# Mutating a nanobody against RimI

The target is ribosomal protein S18 acetylase RimI from Arthrobacter.

Target sequence: MTFTLRTATPEDAETLPRLHLAAWKESYGHLLPKEFFETREATMDESVERHRKALAGAYQPVLAHDNAGELVGMAFAAPSRDDDAPCSLELQMIYALRRVHGTGVGQALLDAVIGKDEAYLWVLEDNPRAQAFYRRNGFVPDGRRELLPPEWEELPEIRMVRPAVGG

Starting nanobody, numbered sequentially rather than by an antibody scheme: QVQLQESGGGLVQAGGSLRLSCAASGRTFFIEELGWFRQAPGTEREFVAAIHVDDGKQYYADSVKGRFTISIDKAKNTVYLQMNSLKPEDTAVYYCAARSEWSPPSGFSYWGQGTQVTVSS

Predicted structure:
């Protein structure tokens, strides 16, 4: 399978939030109630407008499209927001639809947004596939664990950190 | 950039009430959820309540259900926390927090400076 990467623009505002919701359903659908997803579907127009405004500014994720031109993945990294962050770069989001798992798209997205830099991330404790991907990329748990808000069923997340990679 | 400014804290007797306010300013169109957290000395910051901006759905920690009510005035970009039947264990610094849609799930990433609430017996 081949795919292309590019930086998002405001024209992607219709598709990017739909990708988020689809990826969340695939990754979290067994952990969150159906109402969580129904609410976000019902408010999709508001999400599209927020994305259009955000994409016109500092929010510029990298997108992956398949050969048919369909959006299949995205990633975003930015300066750390944690008070006690282990480093300055945070991988805030990385998603790929299940149908493109194992194709190298996740790796390409990761490399595009963090390169060889030191970085950290938060990942659901109950997401062994994502954690395995991060471990292969040099991320290891740093001992921090937090519960998400009740909207996310208080699911636990762990923090993982990776040192800069040589060349 | 989003700034959050809390107000309404103070000293109140047990059984009393207080209403906290949090005004959000700056690039607030990114904000999907507003909420309240609290921290007592020597403890970790804990979730209190949150409200989803688009549909007004509310979430509460078990320890405050039935006593606290969160609400939002979208026109003013202001979230409120009505705290009734206050107990000494509600004593804490209360922080307003905001989460953007593109943040990860753990991503309450904008925080106010906090307002002190002290409940005496």
């Amino acid at each position: 399978m081949t795919f292309t990467l590019r930086t998002a623009t405001p024209e992607d505002a219709e598709t990017l939030p739909r990708l988020h919701l689809a990826a969340w359903k695939e990754s979290y659908g067994h952990l969150l109630p159906k109402e969580f997803f129904e609410t976000r579907e019902a408010t999709m127009d508001e999400s599209v407008e927020r994305h259009r405004k955000a994409l016109a500014g500092a929010y510029q994720p990298v997108l992956a499209h398949d050969n048919a031109g369909e959006l299949v993945g995205m990633a975003f990294a930015a300066p750390s927001r944690d008070d006690d962050a282990p480093c300055s770069l945070e991988l805030q989001m990385i998603y790929a639809l299940r149908r493109v798992h194992g194709t190298g798209v996740g790796q390409a997205l990761l490399d595009a947004v963090i390169g060889k830099d030191e970085a950290y991330l938060w990942v659901l404790e109950d997401n062994p596939r994502a954690q395995a991907f991060y471990r292969r990329n040099g991320f290891v748990p740093d001992g921090r664990r937090e519960l998400l808000p009740p909207e996310w069923e208080e699911l636990p997340e762990i923090r993982m950190v990776r040192p800069a990679v040589g060349g | 950039q989003v700034q959050l400014q809390e107000s309404g804290g103070g000293l109140v007797q047990a059984g009393g009430s207080l209403r906290l306010s949090c005004a959000a300013s700056g690039r607030t169109f990114f904000i999907e959820e507003l909420g309240w957290f609290r921290q007592a000395p020597g403890t970790e910051r804990e979730f209190v309540a949150a409200i989803h901006v688009d549909d007004g759905k509310q979430y509460y920690a078990d320890s405050v259900k039935g006593r606290f009510t969160i609400s939002i005035d979208k026109a003013k970009n202001t979230v409120y926390l009505q705290m009734n039947s206050l107990k000494p264990e509600d004593t804490a610094v209360y922080y307003c927090a905001a989460r953007s849609e593109w943040s990860p799930p753990s991503g309450f990433s904008y925080w106010g400076q906090g307002t002190q609430v002290t409940v005496s017996s």

All structures and outcomes here come from comparing computed models, not from measurement.

## Step 1

Problem: The binder's Gly107, in CDR3, has no consistent contact with the target. Does arginine in place of Gly107 sacrifice predicted binding strength?

Solution: No, predicted strength improves, and this design becomes the parent for further mutations. Arg107 forms salt bridges with the target's Asp82, Glu146 and Glu157 and lies against its Trp122. A long, positive side chain probably suits this acidic patch, which glycine cannot reach.

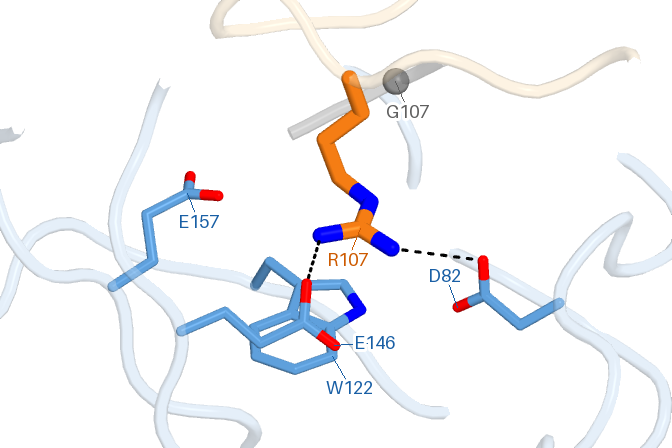
Arginine (orange) in place of Gly107 (gray), with the target's Asp82, Trp122, Glu146 and Glu157 in blue. Here and below, any dashes link polar atoms that lie close in one sampled model; a bond that most other predictions lack is treated as absent in the text.

## Step 2

Problem: In CDR3, Ser103 hydrogen-bonds to the target's Arg81, and Arg107 engages the acidic patch. Do alanine in place of Ser103 and threonine in place of Arg107 make this a better predicted binder?

Solution: No, a worse one in the model, so the parent stays. Ala103 only grazes the target's Arg81, and Thr107 rests against it with no salt bridges. Given step 1, the lost charge is a likely cause, though the two mutations are not separated.

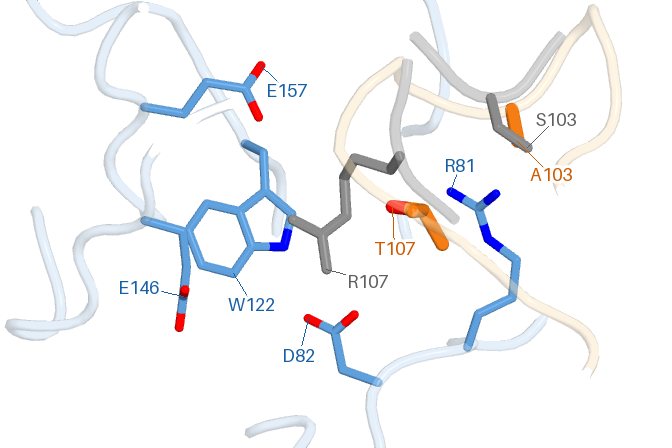
Alanine in place of Ser103 and threonine in place of Arg107, with the target's Arg81, Asp82, Trp122, Glu146 and Glu157.

## Step 3

Problem: Pro104 in CDR3 sits against the target's Gln92 and Met93. Evaluate glutamate in place of Pro104: better predicted binder, worse, or equivalent?

Solution: About equivalent in the prediction, and it is not kept. Glu104 hydrogen-bonds to the target's Trp24, Tyr28 and Tyr95, and its backbone pairs with that of target Gln92. The cost of stripping water from a charged group may cancel these gains.

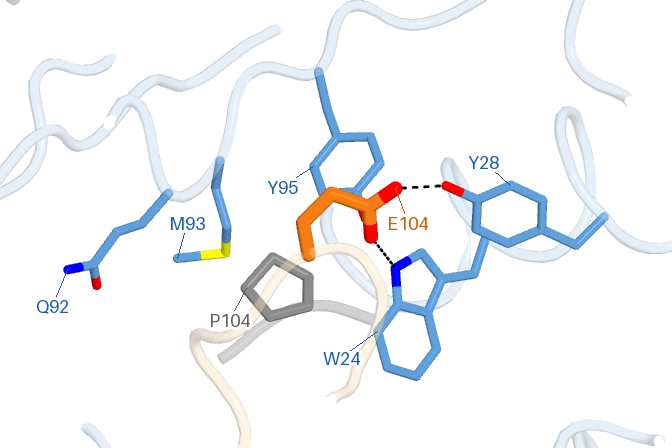
Glutamate in place of Pro104, with the target's Trp24, Tyr28, Gln92, Met93 and Tyr95.

## Step 4

Problem: Arg99 in CDR3 forms a salt bridge with the target's Glu151 but lies near its like-charged Arg40. Does proline in place of Arg99 sacrifice predicted binding strength?

Solution: Yes, predicted strength is sacrificed, and Arg99 stays. Pro99 makes no lasting contact, and the binder's Glu101 loses its hydrogen bond to target Ser47. The salt bridge seems to outweigh the repulsion, and proline may also distort the base of the loop.

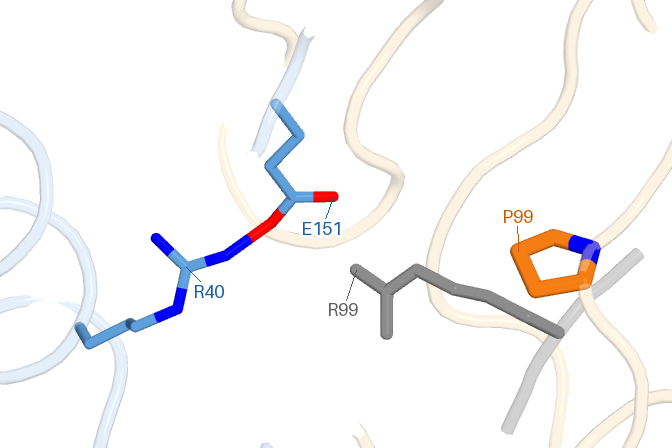
Proline in place of Arg99, with the target's Arg40 and Glu151.

## Step 5

Problem: Ser109 in CDR3 rests against the target's Arg81. Does lysine in place of Ser109 make this a better predicted binder?

Solution: Yes, in the model it does, and this becomes the parent. Lys109 still touches target Arg81, adds a backbone hydrogen bond to it, and forms salt bridges with target Asp82 and Glu90. The binder's Arg107 gives up its bridge to that aspartate, so the gain probably comes from covering more of the acidic surface.

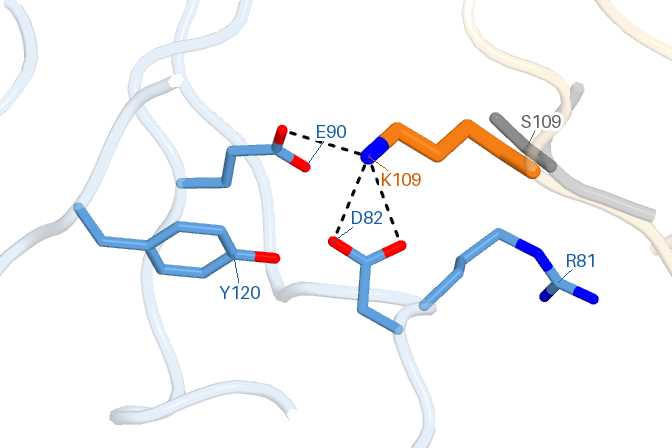
Lysine in place of Ser109, with the target's Arg81, Asp82, Glu90 and Tyr120.

## Step 6

Problem: In CDR3, Trp102 contacts the target's His51, Ala54, Tyr59 and Met93, and Pro104 contacts target Gln92. Evaluate leucine in place of Trp102 with serine in place of Pro104: better predicted binder, worse, or equivalent?

Solution: A better predicted binder, and both mutations join the parent. Leu102 keeps the target's His51, Ala54 and Tyr59, while Ser104 has no stable partner. The binder's Pro105 gains contact with target Trp24 and a backbone hydrogen bond to target Trp152. The loop may settle more comfortably, but neither mutation can be credited alone.

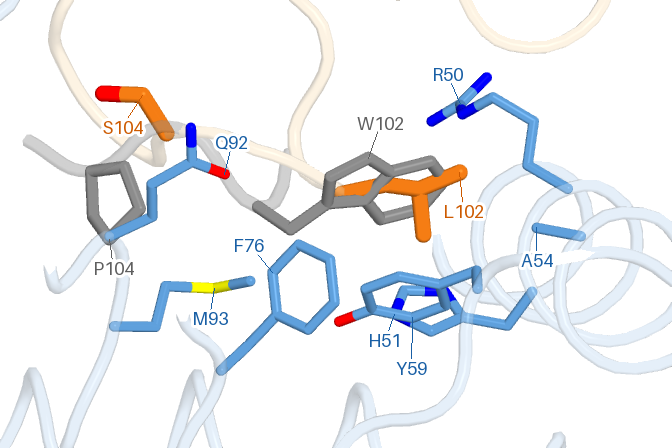
Leucine in place of Trp102 and serine in place of Pro104, with target residues including His51, Ala54, Tyr59, Gln92 and Met93.

## Step 7

Problem: Phe29 in CDR1 leans on the target's Lys53. Does tyrosine in place of Phe29 sacrifice predicted binding strength?

Solution: No, predicted strength is preserved, and the parent is unchanged. Tyr29 touches the target's Lys53 and Ala54. Both rings can lie along a lysine side chain, and the hydroxyl apparently adds little.

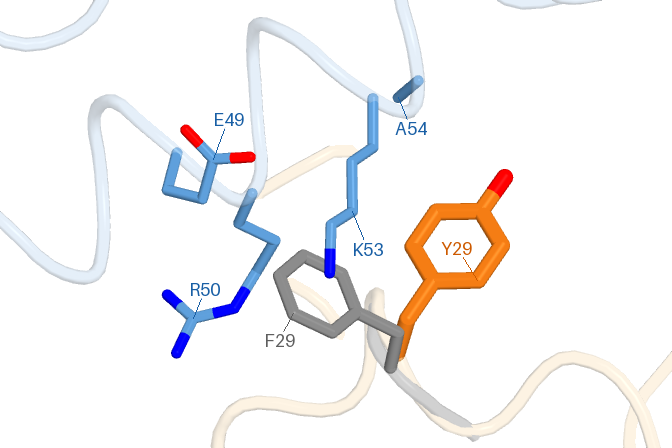
Tyrosine in place of Phe29, with the target's Glu49, Arg50, Lys53 and Ala54.

## Step 8

Problem: Asp54 in CDR2 meets a target helix, touching its Thr43 and like-charged Glu46 and forming a salt bridge with its Arg50. Does proline in place of Asp54 make this a better predicted binder?

Solution: No, a far worse one by prediction, and it is dropped. Pro54 retains only the contact with target Thr43. Losing the salt bridge is a plausible cause, and proline's rigid backbone may also disturb CDR2.

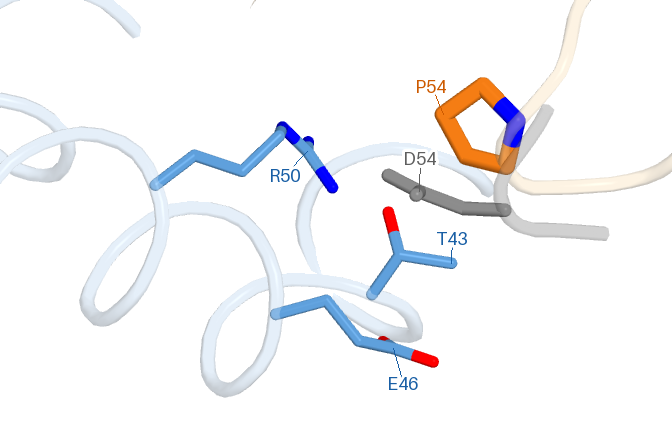
Proline in place of Asp54, with the target's Thr43, Glu46 and Arg50.

## Step 9

Problem: Pro105 in CDR3 lies against the target's Trp24 and Trp152, with a backbone hydrogen bond to the latter. Evaluate asparagine in place of Pro105: better predicted binder, worse, or equivalent?

Solution: Roughly equivalent as modelled, so proline remains. Asn105 keeps those contacts and adds a hydrogen bond to target Tyr95. That bond may merely replace one to water.

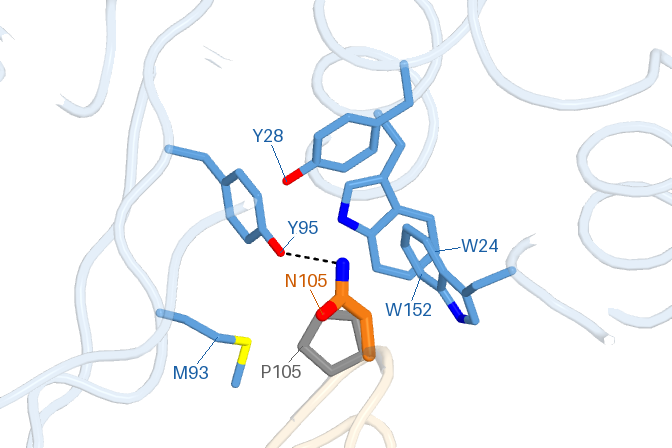
Asparagine in place of Pro105, with the target's Trp24, Tyr28, Met93, Tyr95 and Trp152.

## Step 10

Problem: The binder's Asp54 and Arg99 form salt bridges with the target's Arg50 and Glu151, respectively. Do asparagine in place of Asp54 and aspartate in place of Arg99 sacrifice predicted binding strength?

Solution: Yes, much predicted strength is sacrificed, and neither is kept. Asn54 still touches the helix but offers target Arg50 only a hydrogen bond, and Asp99 finds no regular partner. Losing both charge pairs is the likely reason, consistent with steps 4 and 8, though each mutation's share is unknown.

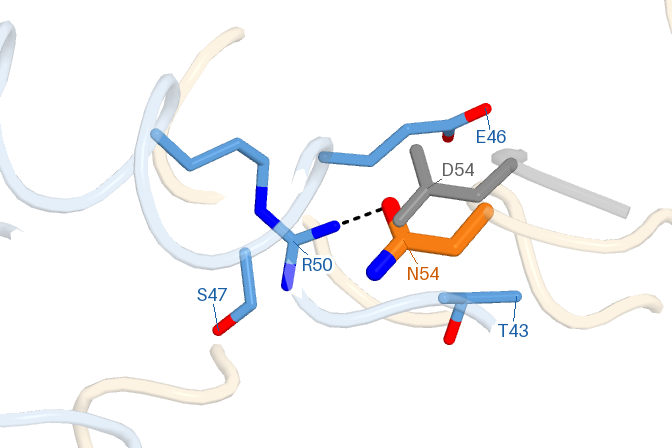
Asparagine in place of Asp54, with the target's Thr43, Glu46, Ser47 and Arg50.

## Step 11

Problem: The parent still has Phe29 against the target's Lys53. Does alanine in place of Phe29 make this a better predicted binder?

Solution: No, it is predicted to be much the same, and the parent stays. Ala29 loses that contact and only brushes target Arg50. Together with step 7, this suggests that the ring contributes little.

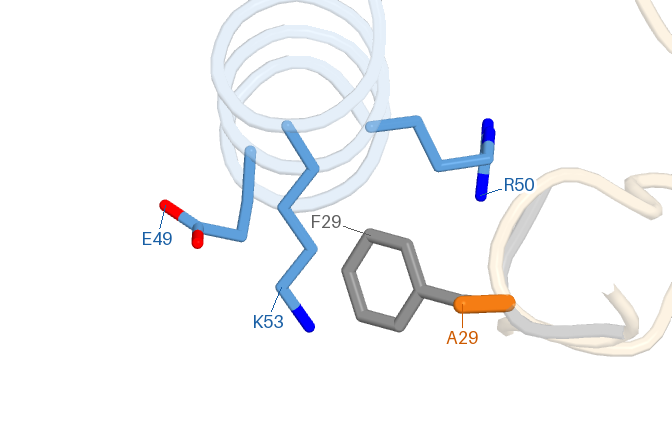
Alanine in place of Phe29, with the target's Glu49, Arg50 and Lys53.

## Step 12

Problem: Phe108 in CDR3 rests on Pro149 in a target loop. Evaluate tyrosine in place of Phe108: better predicted binder, worse, or equivalent?

Solution: A far worse predicted binder, so Phe108 stays. Tyr108 still touches target Pro149, but the binder's framework Phe47 loses that proline, and its CDR2 His52 loses its hydrogen bond and contact with target Glu151. The hydroxyl may shift a snug fit, although the ring's own contacts do not explain the drop.

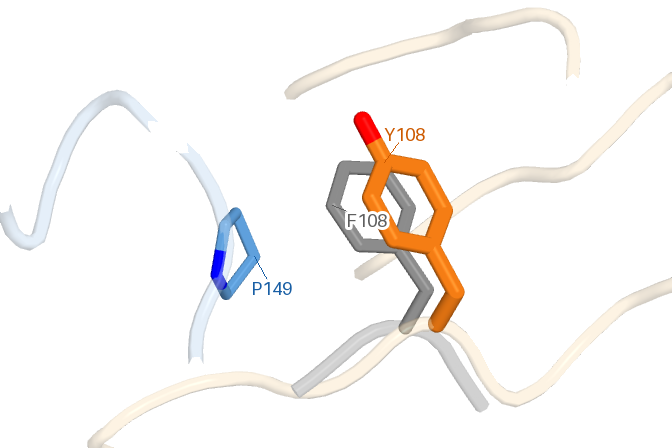
Tyrosine in place of Phe108, with the target's Pro149.

## Step 13

Problem: The binder's Tyr59, in CDR2, lies against the target's Glu151. Does leucine in place of Tyr59 sacrifice predicted binding strength?

Solution: Yes, predicted strength falls sharply, and the mutation is discarded. Leu59 touches the target's Pro150 and Glu151, but the binder's Phe47 and His52 lose the same contacts as in step 12. The flat ring may position this target loop in a way that branched leucine cannot.

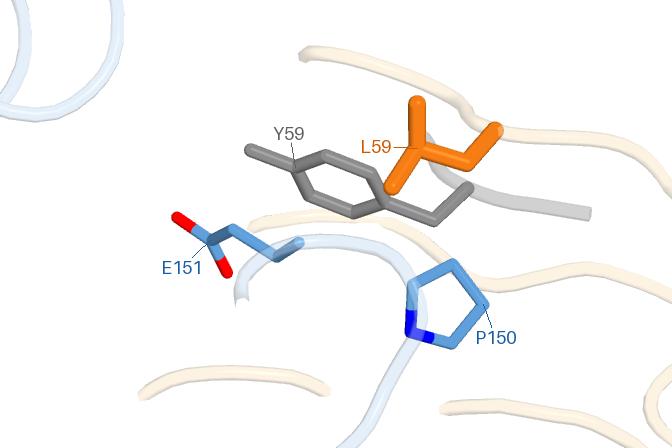
Leucine in place of the binder's Tyr59, with the target's Pro150 and Glu151.

## Step 14

Problem: Ile31 in CDR1 makes only glancing contact with the target's Arg50. Does lysine in place of Ile31 make this a better predicted binder?

Solution: No, a far worse one in the model, and Ile31 stays. Lys31 also scarcely reaches target Arg50, so direct contacts do not explain the result. The binder's Glu101, however, leaves target Ser47 for target Trp24 and Arg40, which suggests that isoleucine helps hold CDR3 in position.

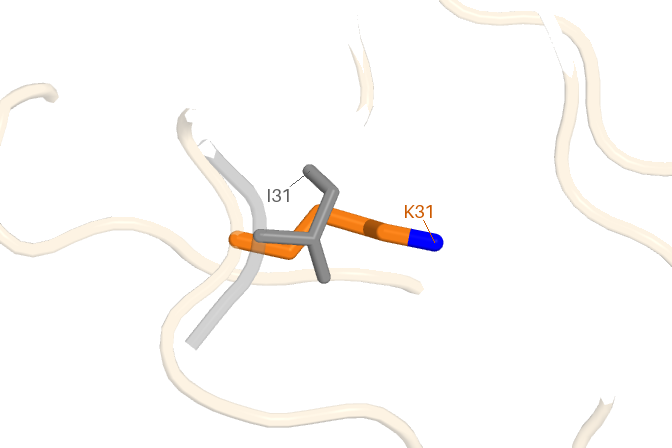
Lysine in place of Ile31, with no target residue near enough to be drawn.

## Step 15

Problem: In CDR1, Phe29 contacts the target's Lys53, and Phe30 just skims target Arg50. Evaluate tyrosine in place of Phe29 with leucine in place of Phe30: better predicted binder, worse, or equivalent?

Solution: About equivalent by prediction, and neither is carried forward. Tyr29 keeps target Lys53 and adds a backbone hydrogen bond to target Arg50, while Leu30 hardly meets the target. Both positions appear peripheral.

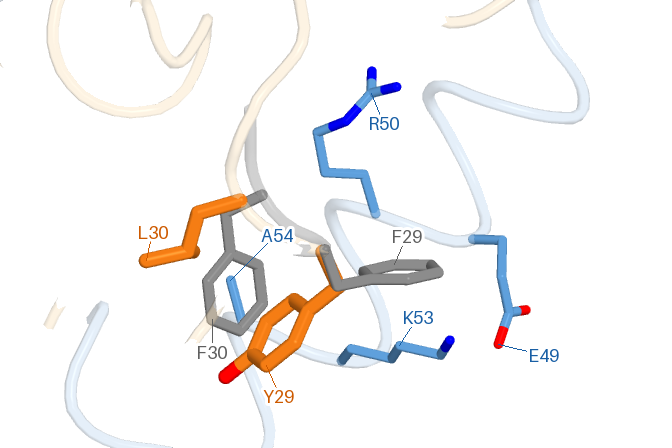
Tyrosine in place of Phe29 and leucine in place of Phe30, with the target's Glu49, Arg50, Lys53 and Ala54.

## Step 16

Problem: In this parent, Ser103 of CDR3 only grazes the target's Gln92 and Met93. Does histidine in place of Ser103 sacrifice predicted binding strength?

Solution: No, predicted strength is preserved, and the parent keeps serine. His103 contacts the target's Phe76 and Gln92 and hydrogen-bonds to the latter. There seems to be room for a ring, but little reward for filling it.

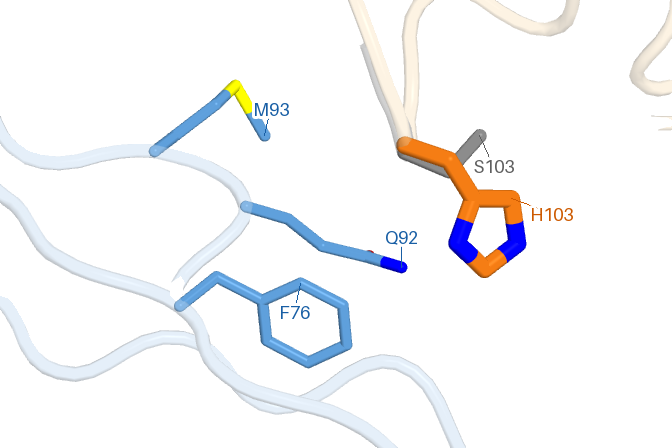
Histidine in place of Ser103, with the target's Phe76, Gln92 and Met93.

## Step 17

Problem: Lys109 in CDR3 contacts the target's Arg81, with a backbone hydrogen bond, and forms salt bridges with target Asp82 and Glu90. Does alanine in place of Lys109 make this a better predicted binder?

Solution: No, it is predicted to be far worse, and lysine stays. Ala109 still touches target Arg81 but loses the hydrogen bond and salt bridges, and the binder's Pro105 slips from target Trp24. As in step 5, a long, positive side chain appears to matter here.

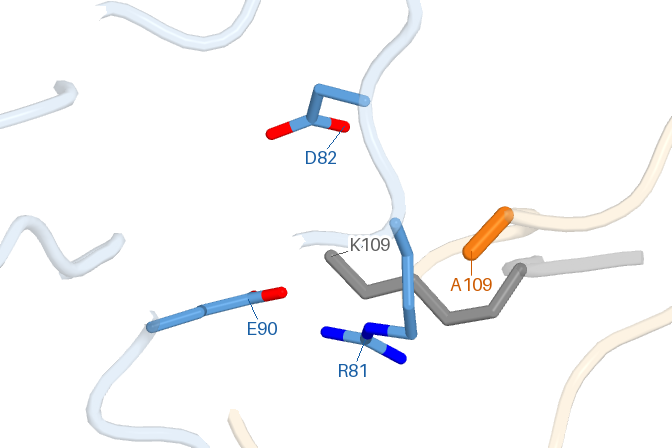
Alanine in place of Lys109, with the target's Arg81, Asp82 and Glu90.

## The resulting design

The best design is the parent from step 6, with leucine in place of Trp102, serine in place of Pro104, arginine in place of Gly107 and lysine in place of Ser109. It is predicted to bind far better than the starting nanobody, and its interface is modelled with confidence.

Final sequence: QVQLQESGGGLVQAGGSLRLSCAASGRTFFIEELGWFRQAPGTEREFVAAIHVDDGKQYYADSVKGRFTISIDKAKNTVYLQMNSLKPEDTAVYYCAARSELSSPSRFKYWGQGTQVTVSS

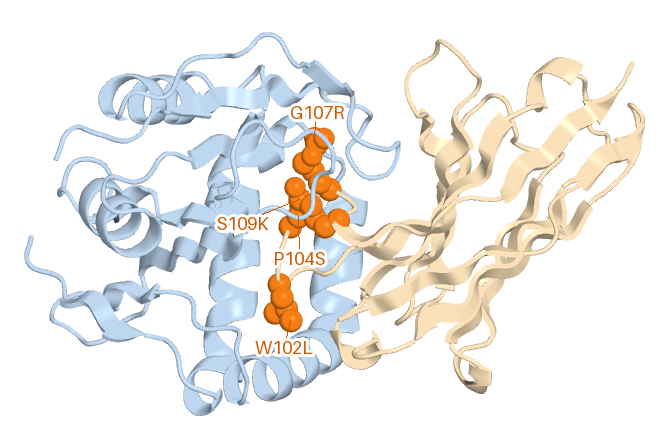
The final complex, with the target pale blue, the binder pale orange and the side chains that differ from the start as orange spheres.

## What this target wants from a binder

The predictions favor complementary charges. Long, positive side chains suit binder positions 107 and 109, which face the target's Glu146 and Glu157, and its Asp82 and Glu90, respectively. They also favor keeping the binder's Asp54 opposite target Arg50 and the binder's Arg99 opposite target Glu151. Every design that removes one of these charges is predicted to bind worse.

Around the target loop from Pro149 to Glu151, the models prefer the binder's Phe108 and Tyr59, apparently supported by its Phe47 and His52. Even an added hydroxyl at position 108 is best avoided, as are leucine at 59 and lysine at 31. Leucine at binder position 102, facing the target's His51, Ala54 and Tyr59, is favored together with serine at 104.

Binder positions 29, 30, 103, 104 and 105 tolerate some variation, but extra hydrogen bonds from the replacements tried there bring no predicted gain.